Q: The target is a Dabb family protein from Enterobacterales, and the binder is a nanobody.

Target sequence: MRYIQEYCNTATYFLSYLGRIRFQEPCMIRHILLLKFTSDIKEQQLAAIKEAFIFIQHQIKGIFSVEWGNNISSENKNKGFTHAVTITFYDHKTLSNYLSHPAHNKLKELILDSVEDIIVFDYEVA

Starting design: EVQLVESGGGLVQAGGSLRLSCVASGITDDLWLQAWYRQPPGNERDWVATISDEVSAYADSVKGRFTVSRDNAKNTLYLQMNSLEPEDTATYYCWDLWNNIWGQGTLVTVSS

Predicted starting complex, target first:
């Protein structure tokens, strides 16, 4: 069912001729990165990585928002991952375009020597 | 090895214009993202504008008044500042993100 695949829990139909026009809301995708940096990362490099992640929303269409944060949990369960990036995409297609985009490739080059490990978690926003 | 030098700052009356320049020397092929920041007296550095080859983005406070541009042949980043307000008074810094270097800054003072 091709036209349902892009829509989360809300299905809105176009009703022509006899009824109301409704819009089917796209299924937004939350793309979460947990970052574990090498122990020798410097504050200035961390700032550059943050700014590159934030700027990518201007380089690639289909990004709703980019959020950057440091771990504030006191539960000691972060397992060495100290920072998170959350990128919200308008739909599955824009996530796919992001993953292959030249700007994303440049971002990966920037972080290559600074990131020890990364966890990626994608989900559909209900 | 890359060095950034800002120029073009000075004293200007409110409503006036200035054009800042940031010359990169030491030649690099990888001038990916470059940005302008400003530091008002007694405050932290605030983001002003960022440019790549394809797009630019601006802080809300300067949108429509400031324009960032780049001349790759001269390795020079520009900030055209129009309709200046006293709140624009700050030391303006250029930043090259890929090389992670800052210039020394140029002071802009906007009088009422």
């Amino acid at each position: 069912m091709r036209y349902i695949q892009e829509y989360c829990n809300t299905a809105t139909y176009f009703l022509s001729y006899l009824g109301r026009i409704r819009f089917q809301e796209p299924c937004m995708i939350r793309h979460i990165l947990l970052l574990k940096f090498t122990s020798d990362i410097k504050e200035q490099q961390l700032a550059a990585i943050k700014e590159a992640f934030i700027f990518i929303q201007h380089q690639i269409k289909g990004i709703f928002s980019v959020e950057w944060g440091n771990n504030i949990s006191s539960e000691n369960k972060n397992k060495g991952f100290t920072h998170a990036v959350t990128i919200t995409f308008y739909d599955h297609k824009t996530l796919s375009n992001y993953l292959s985009h030249p700007a994303h490739n440049k971002l990966k080059e920037l972080i290559l020597d600074s990131v020890e490990d990364i966890i990626v978690f994608d989900y559909e926003v209900a | 090895e890359v060095q950034l030098v800002e120029s073009g700052g000075g004293l200007v009356q409110a409503g006036g214009s200035l054009r800042l320049s940031c010359v990169a020397s030491g030649i690099t092929d990888d001038l990916w993202l470059q940005a302008w920041y400003r530091q008002p007296p007694g405050n932290e550095r605030d983001w002003v504008a960022t440019i790549s080859d394809e797009v630019s983005a601006y802080a809300d406070s300067v949108k429509g008044r400031f324009t960032v541009s780049r001349d790759n042949a001269k390795n020079t980043l520009y900030l055209q500042m129009n309709s200046l307000e006293p709140e624009d008074t700050a030391t303006y810094y250029c930043w090259d993100l890929w090389n992670n270097i800052w210039g020394q800054g140029t002071l802009v003072t906007v009088s009422s």

How does the starting design sit?

A: It lies against the target's helices. Binder L33 in CDR1 and T50, V55 and A57 in CDR2 gather around target F55. In CDR3, W95 and L97 cover target A48 and E51, while N100 meets target Q44. Binder W32 and W98 reach target K106 and L110, and binder D30 forms a salt bridge with that lysine. Numbering is sequential along each chain, not by an antibody scheme. Every structure and outcome here is computed, and none is measured.

Q: With this design as the template, the first trial is W95D. What does the tryptophan touch, and what happens?

A: It rests against target A48 and E51. Predicted affinity falls steeply with aspartate, and the binder has no reliable placement. The substitution probably costs a broad contact surface while putting a negative charge near target E51.

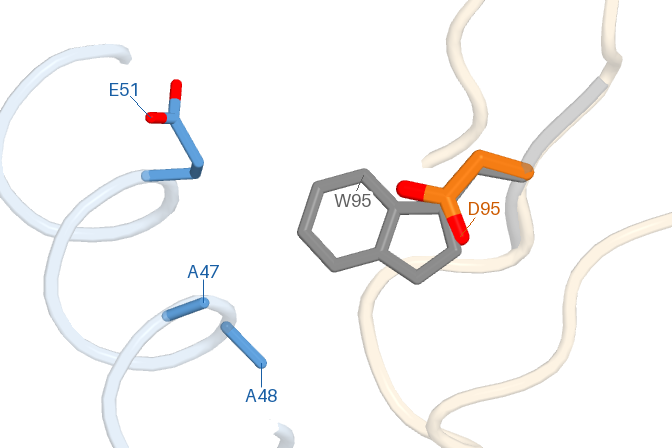
W95D overlaid on the template's pose, with the old side chain gray, the new one orange and target A47, A48 and E51 blue. Each close-up shows one of several predicted models, with close polar atoms joined by dashes; a bond that most other predictions lack is treated as absent in the text.

Q: What about V55Y, A57H and L97F together?

A: Binder V55 and A57 touch target F55 and H58, with V55 also reaching Q59, and binder L97 touches target A48, E51, A52 and L110. The variant scores below the template, and its pose is uncertain. Three larger rings may crowd the interface, but none can be blamed individually.

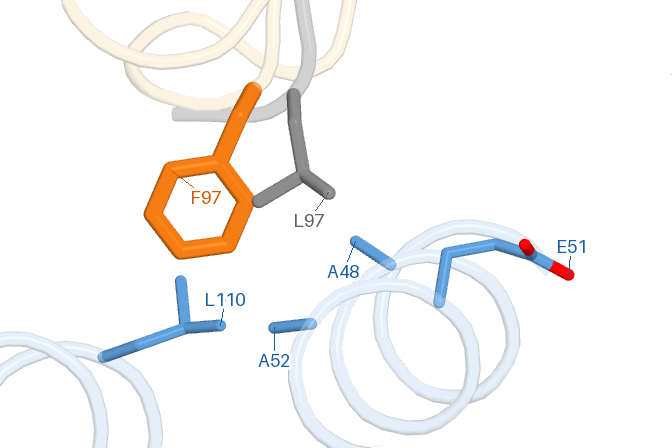
L97F overlaid on the template's pose, beside target A48, E51, A52 and L110.

Q: How does W95Y fare, with a different ring over target A48 and E51?

A: The modelled interface deteriorates badly, leaving no trustworthy arrangement to inspect. Tyrosine is aromatic, but it may be unable to cover the surface that tryptophan's fused rings span.

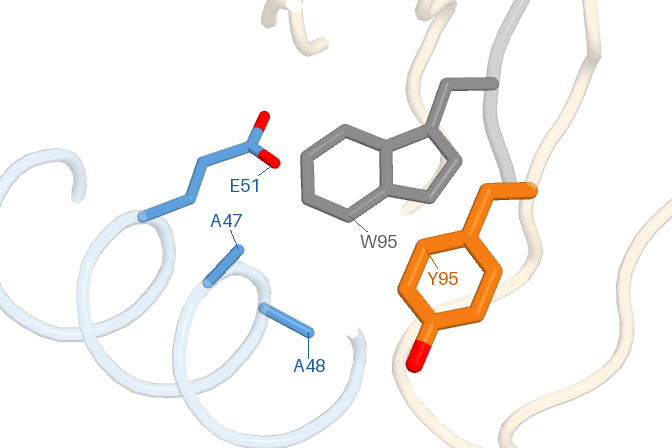
W95Y beside target A47, A48 and E51.

Q: Next come S52P, L97Y and N100S. What do they replace?

A: Binder S52 in CDR2 only grazes target F55 and Q59, L97 sits among target A48, E51, A52 and L110, and N100 hydrogen-bonds to the backbone of target Q44. Predicted affinity is far lower, and no dependable pose emerges. Proline could distort the loop, tyrosine could crowd its site, or serine could miss the hydrogen bond; this trial cannot separate them.

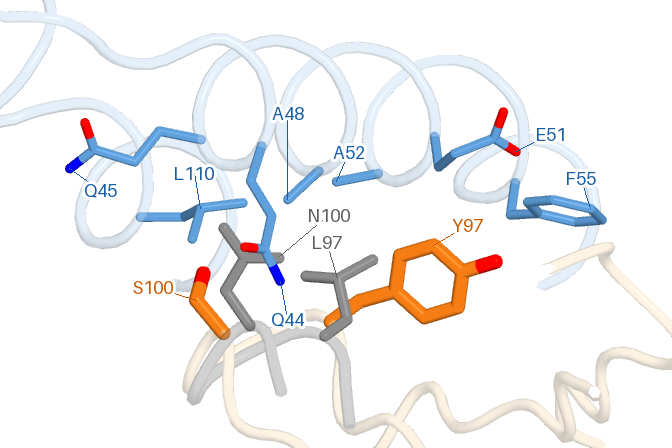
L97Y and N100S with target residues including Q44, A48, E51 and L110.

Q: Binder T50 leans on target F55. What does T50K do?

A: It scores far below the template, with the binder's position unresolved. A long, charged side chain is probably hard to accommodate against a nonpolar ring, even with target E51 nearby.

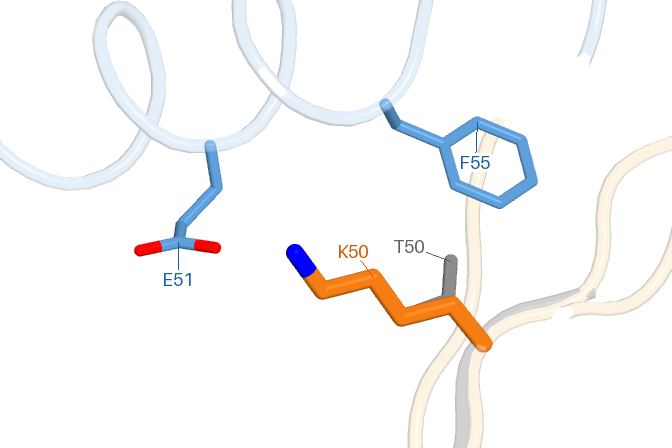
T50K overlaid on the template's pose, near target E51 and F55.

Q: And W95F, back at the contact with target A48 and E51?

A: Predicted affinity falls sharply, again without a credible pose. Since phenylalanine also loses, tyrosine's hydroxyl is unlikely to be the whole problem. The position seems to need tryptophan's size and shape.

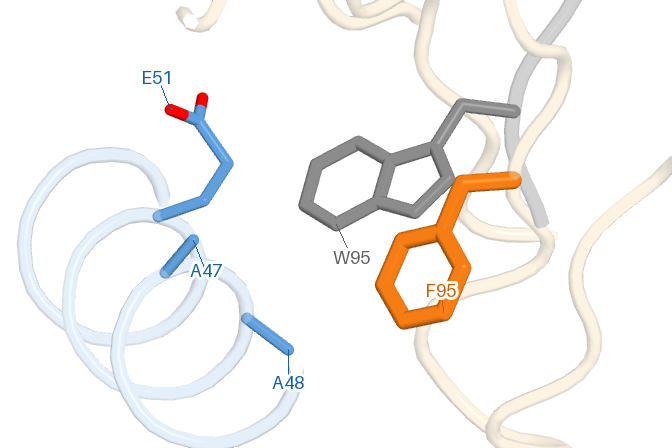
W95F beside target A47, A48 and E51.

Q: What happens with W32Y, L97I and N99R?

A: Binder W32 touches target A52, K106, L107 and L110, L97 touches target A48, E51, A52 and L110, and N99 in CDR3 has no consistent partner. The modelled interface improves, and this variant becomes the template.

Binder Y32 stays against target K106 and hydrogen-bonds to Q59. Binder I97 keeps target A48 and E51, while R99 makes no lasting contact. Elsewhere, binder S52 settles against target F55, and W95 reaches target A47. The new hydrogen bond and a slightly different seating may explain the gain, but the credit belongs to the combination.

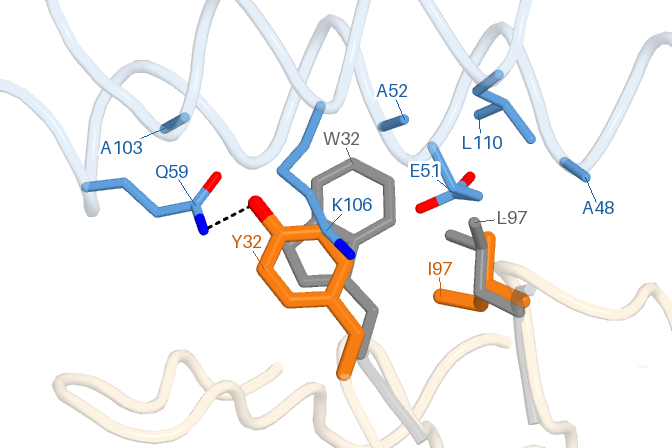
W32Y and L97I with target residues including A48, E51, Q59 and K106.

Q: In this template, binder L33 contacts target A52 and F55. What comes of L33Y?

A: Predicted affinity is much lower, and the binder cannot be placed with confidence. Leucine probably fits a confined nonpolar space that suits neither tyrosine's bulk nor its hydroxyl.

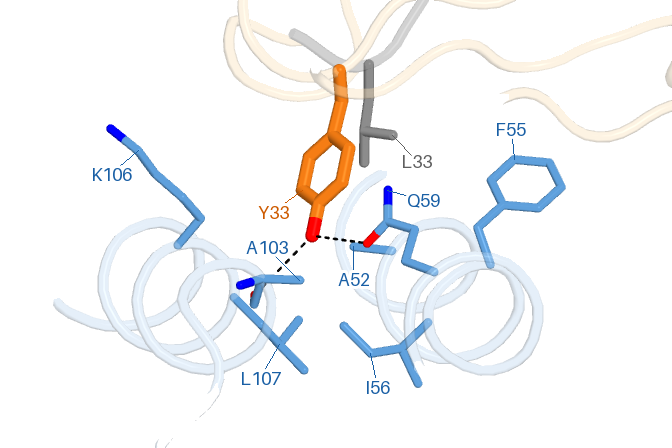
L33Y among target residues including A52, F55, I56 and Q59.

Q: How about Y32W, S52D and S56T?

A: Binder Y32 hydrogen-bonds to target Q59 and touches K106. In CDR2, S52 lies against target F55, which S56 only brushes. The variant scores below the template. Binder W32 contacts target K106 and L110 without the hydrogen bond, D52 keeps target F55 and bonds to Q59, and T56 remains peripheral. Aspartate's bond may not make up for tyrosine's, though the effects are entangled.

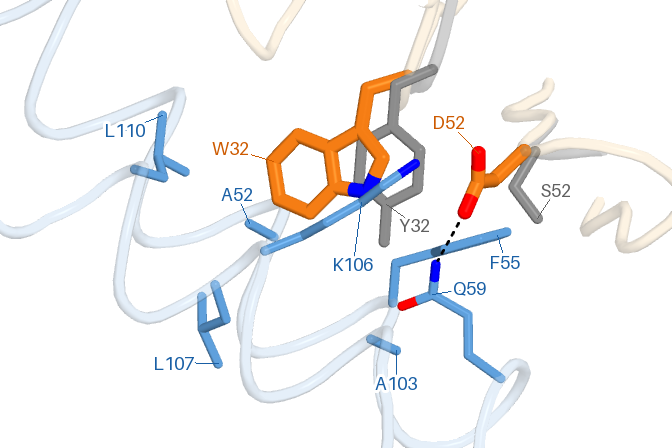
Y32W and S52D with target residues including F55, Q59, K106 and L110.

Q: Binder W98 in CDR3 lies along target K106, E109 and L110. What does W98Y give?

A: Predicted affinity rises, and Y98 joins the template. It keeps target K106 and L110, trades E109 for A52, and hydrogen-bonds to the backbone of target L107. The narrower ring seems to fit better between the helices.

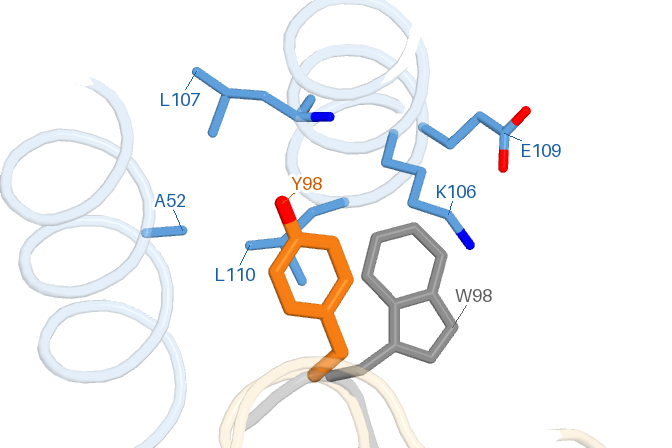
W98Y with target A52, K106, L107, E109 and L110.

Q: What if T50A shortens the binder side chain against target F55?

A: The modelled interface deteriorates severely. Alanine still touches that ring, but binder A57 loses its contact with it, and binder Y98 loses its bond to target L107. Threonine's extra bulk may help seat the binder, so that trimming it is felt across the interface.

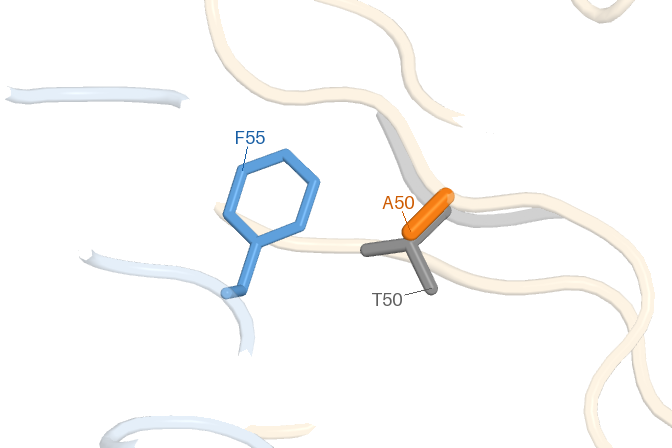
T50A beside target F55.

Q: And Y98M, where tyrosine touches target A52, K106 and L110 and bonds to L107?

A: Predicted affinity is lower. Methionine retains target K106 and L110 but loses A52 and the backbone bond. A new hydrogen bond from binder T50 to target E51 apparently does not compensate. A flexible chain probably fills this site less well than tyrosine's ring.

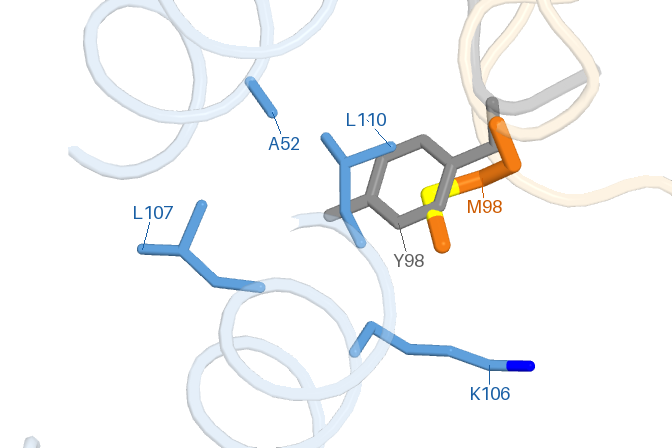
Y98M with target A52, K106, L107 and L110.

Q: Binder I97 now rests on target A48. How does I97R turn out?

A: It scores far below the template and yields no convincing pose. Although target E51 offers an opposite charge nearby, arginine is probably too long and polar for a spot that accepts leucine and isoleucine.

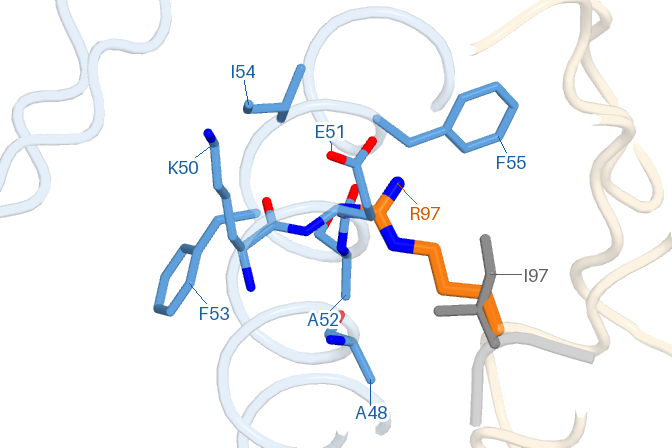
I97R overlaid on the template's pose, with target residues including A48, E51 and A52.

Q: What about L33A, at the binder leucine touching target F55?

A: Predicted affinity falls a long way, and the binding geometry is uncertain. Alanine likely leaves a gap beside the ring. Together with L33Y, this suggests a need for a medium-sized hydrophobic side chain.

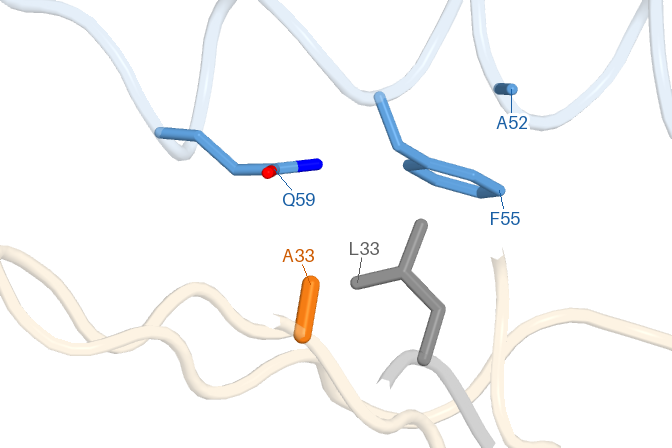
L33A near target A52, F55 and Q59.

Q: Binder N100 touches target Q44 and hydrogen-bonds to its backbone. What follows from N100Y?

A: The variant scores above the template and replaces it. Tyrosine gives up that bond but spreads across target Q44, Q45, A48 and L110. Binder Y98 also loses its bond to target L107. The broader packing plausibly outweighs both losses.

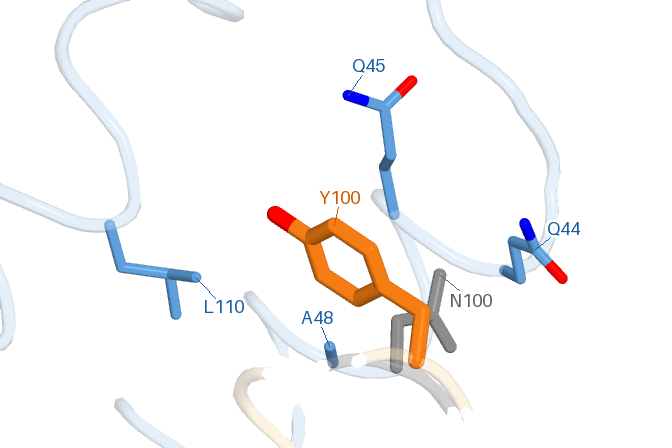
N100Y with target Q44, Q45, A48 and L110.

Q: With Y100 in place, binder Y98 contacts target A52, K106 and L110. What does reverting it with Y98W do?

A: The modelled interface deteriorates. Tryptophan touches target K106, E109 and L110 but misses A52, which binder L33 picks up. Since this template already lacks the bond to target L107, tyrosine's advantage may lie in its shape and its reach to target A52.

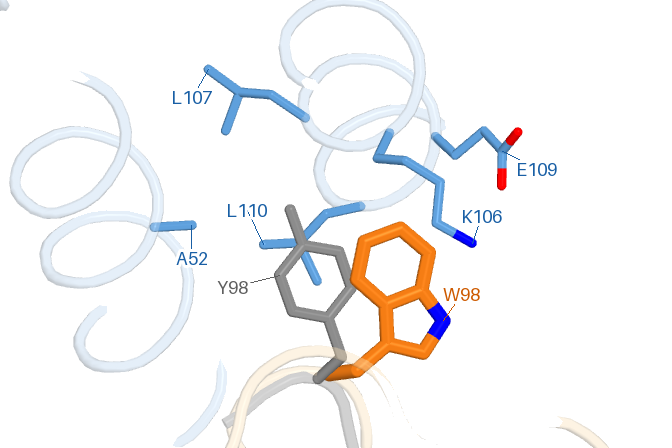
Y98W with target A52, K106, L107, E109 and L110.

Q: And Y32W alone, replacing the tyrosine that bonds to target Q59 and touches K106?

A: Predicted affinity falls. Tryptophan keeps target K106 but loses the hydrogen bond, while binder L33 gains target A52. This isolates a preference for tyrosine at binder position 32, probably because its hydroxyl reaches the glutamine's amide.

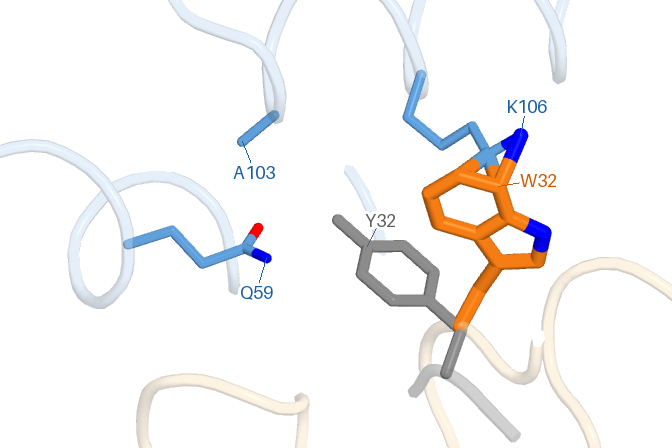
Y32W with target Q59, A103 and K106.

Q: What does T50M do to the threonine's contact with target F55?

A: Predicted affinity is about unchanged, so the template keeps threonine. Methionine touches target F55 and H58, and binder framework residues A35, Y37 and W47 also meet F55. However, binder S52 loses target F55, and binder V55 loses target F55 and Q59. The gains and losses appear to cancel.

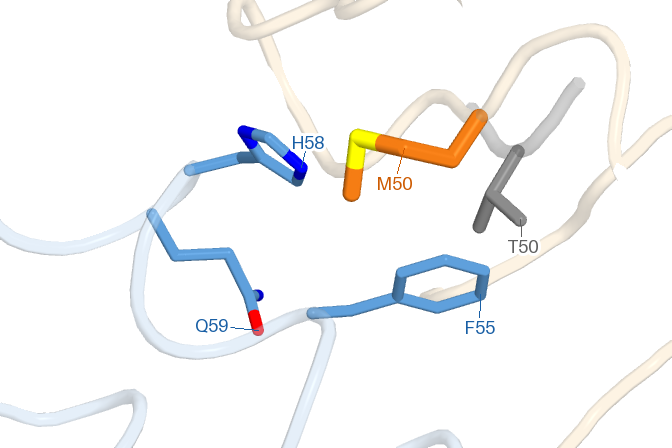
T50M with target F55, H58 and Q59.

Q: Which design is best overall?

A: The one carrying W32Y, L97I, W98Y, N99R and N100Y. Its predicted affinity is far higher than the starting design's, and its interface is modelled with confidence, including a hydrogen bond from binder framework Y37 to target E51.

Final design: EVQLVESGGGLVQAGGSLRLSCVASGITDDLYLQAWYRQPPGNERDWVATISDEVSAYADSVKGRFTVSRDNAKNTLYLQMNSLEPEDTATYYCWDIYRYIWGQGTLVTVSS

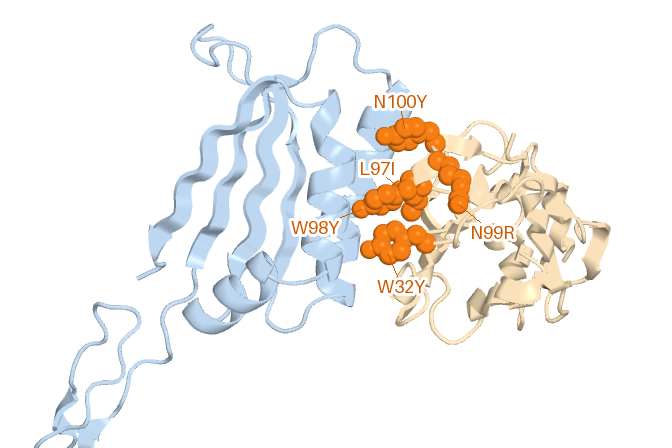
The whole final complex, with the target pale blue, the binder pale orange and side chains that differ from the start as orange spheres.

Q: What does this target want from a binder, then?

A: The predictions favor close, uncharged packing on its helices. Target F55 is surrounded by binder L33, T50, S52, V55 and A57. Leucine is strongly preferred to alanine or tyrosine at 33, and position 50 accepts threonine or methionine. Over target A48 and E51, the favored binder residues are tryptophan at 95 and a branched aliphatic side chain at 97, although the separate contributions of L97I and N99R remain unknown.

Tyrosine is favored at three binder positions: at 32 for a hydrogen bond to target Q59, at 98 to fit against target A52, K106 and L110, and at 100 to cover target Q44, Q45, A48 and L110.

The predictions argue against the charges tried at binder positions 50, 95 and 97, alanine at 33 or 50, smaller rings at 95, and tryptophan at 32 or 98. Matching each side chain's shape to its site appears to matter more than adding bulk.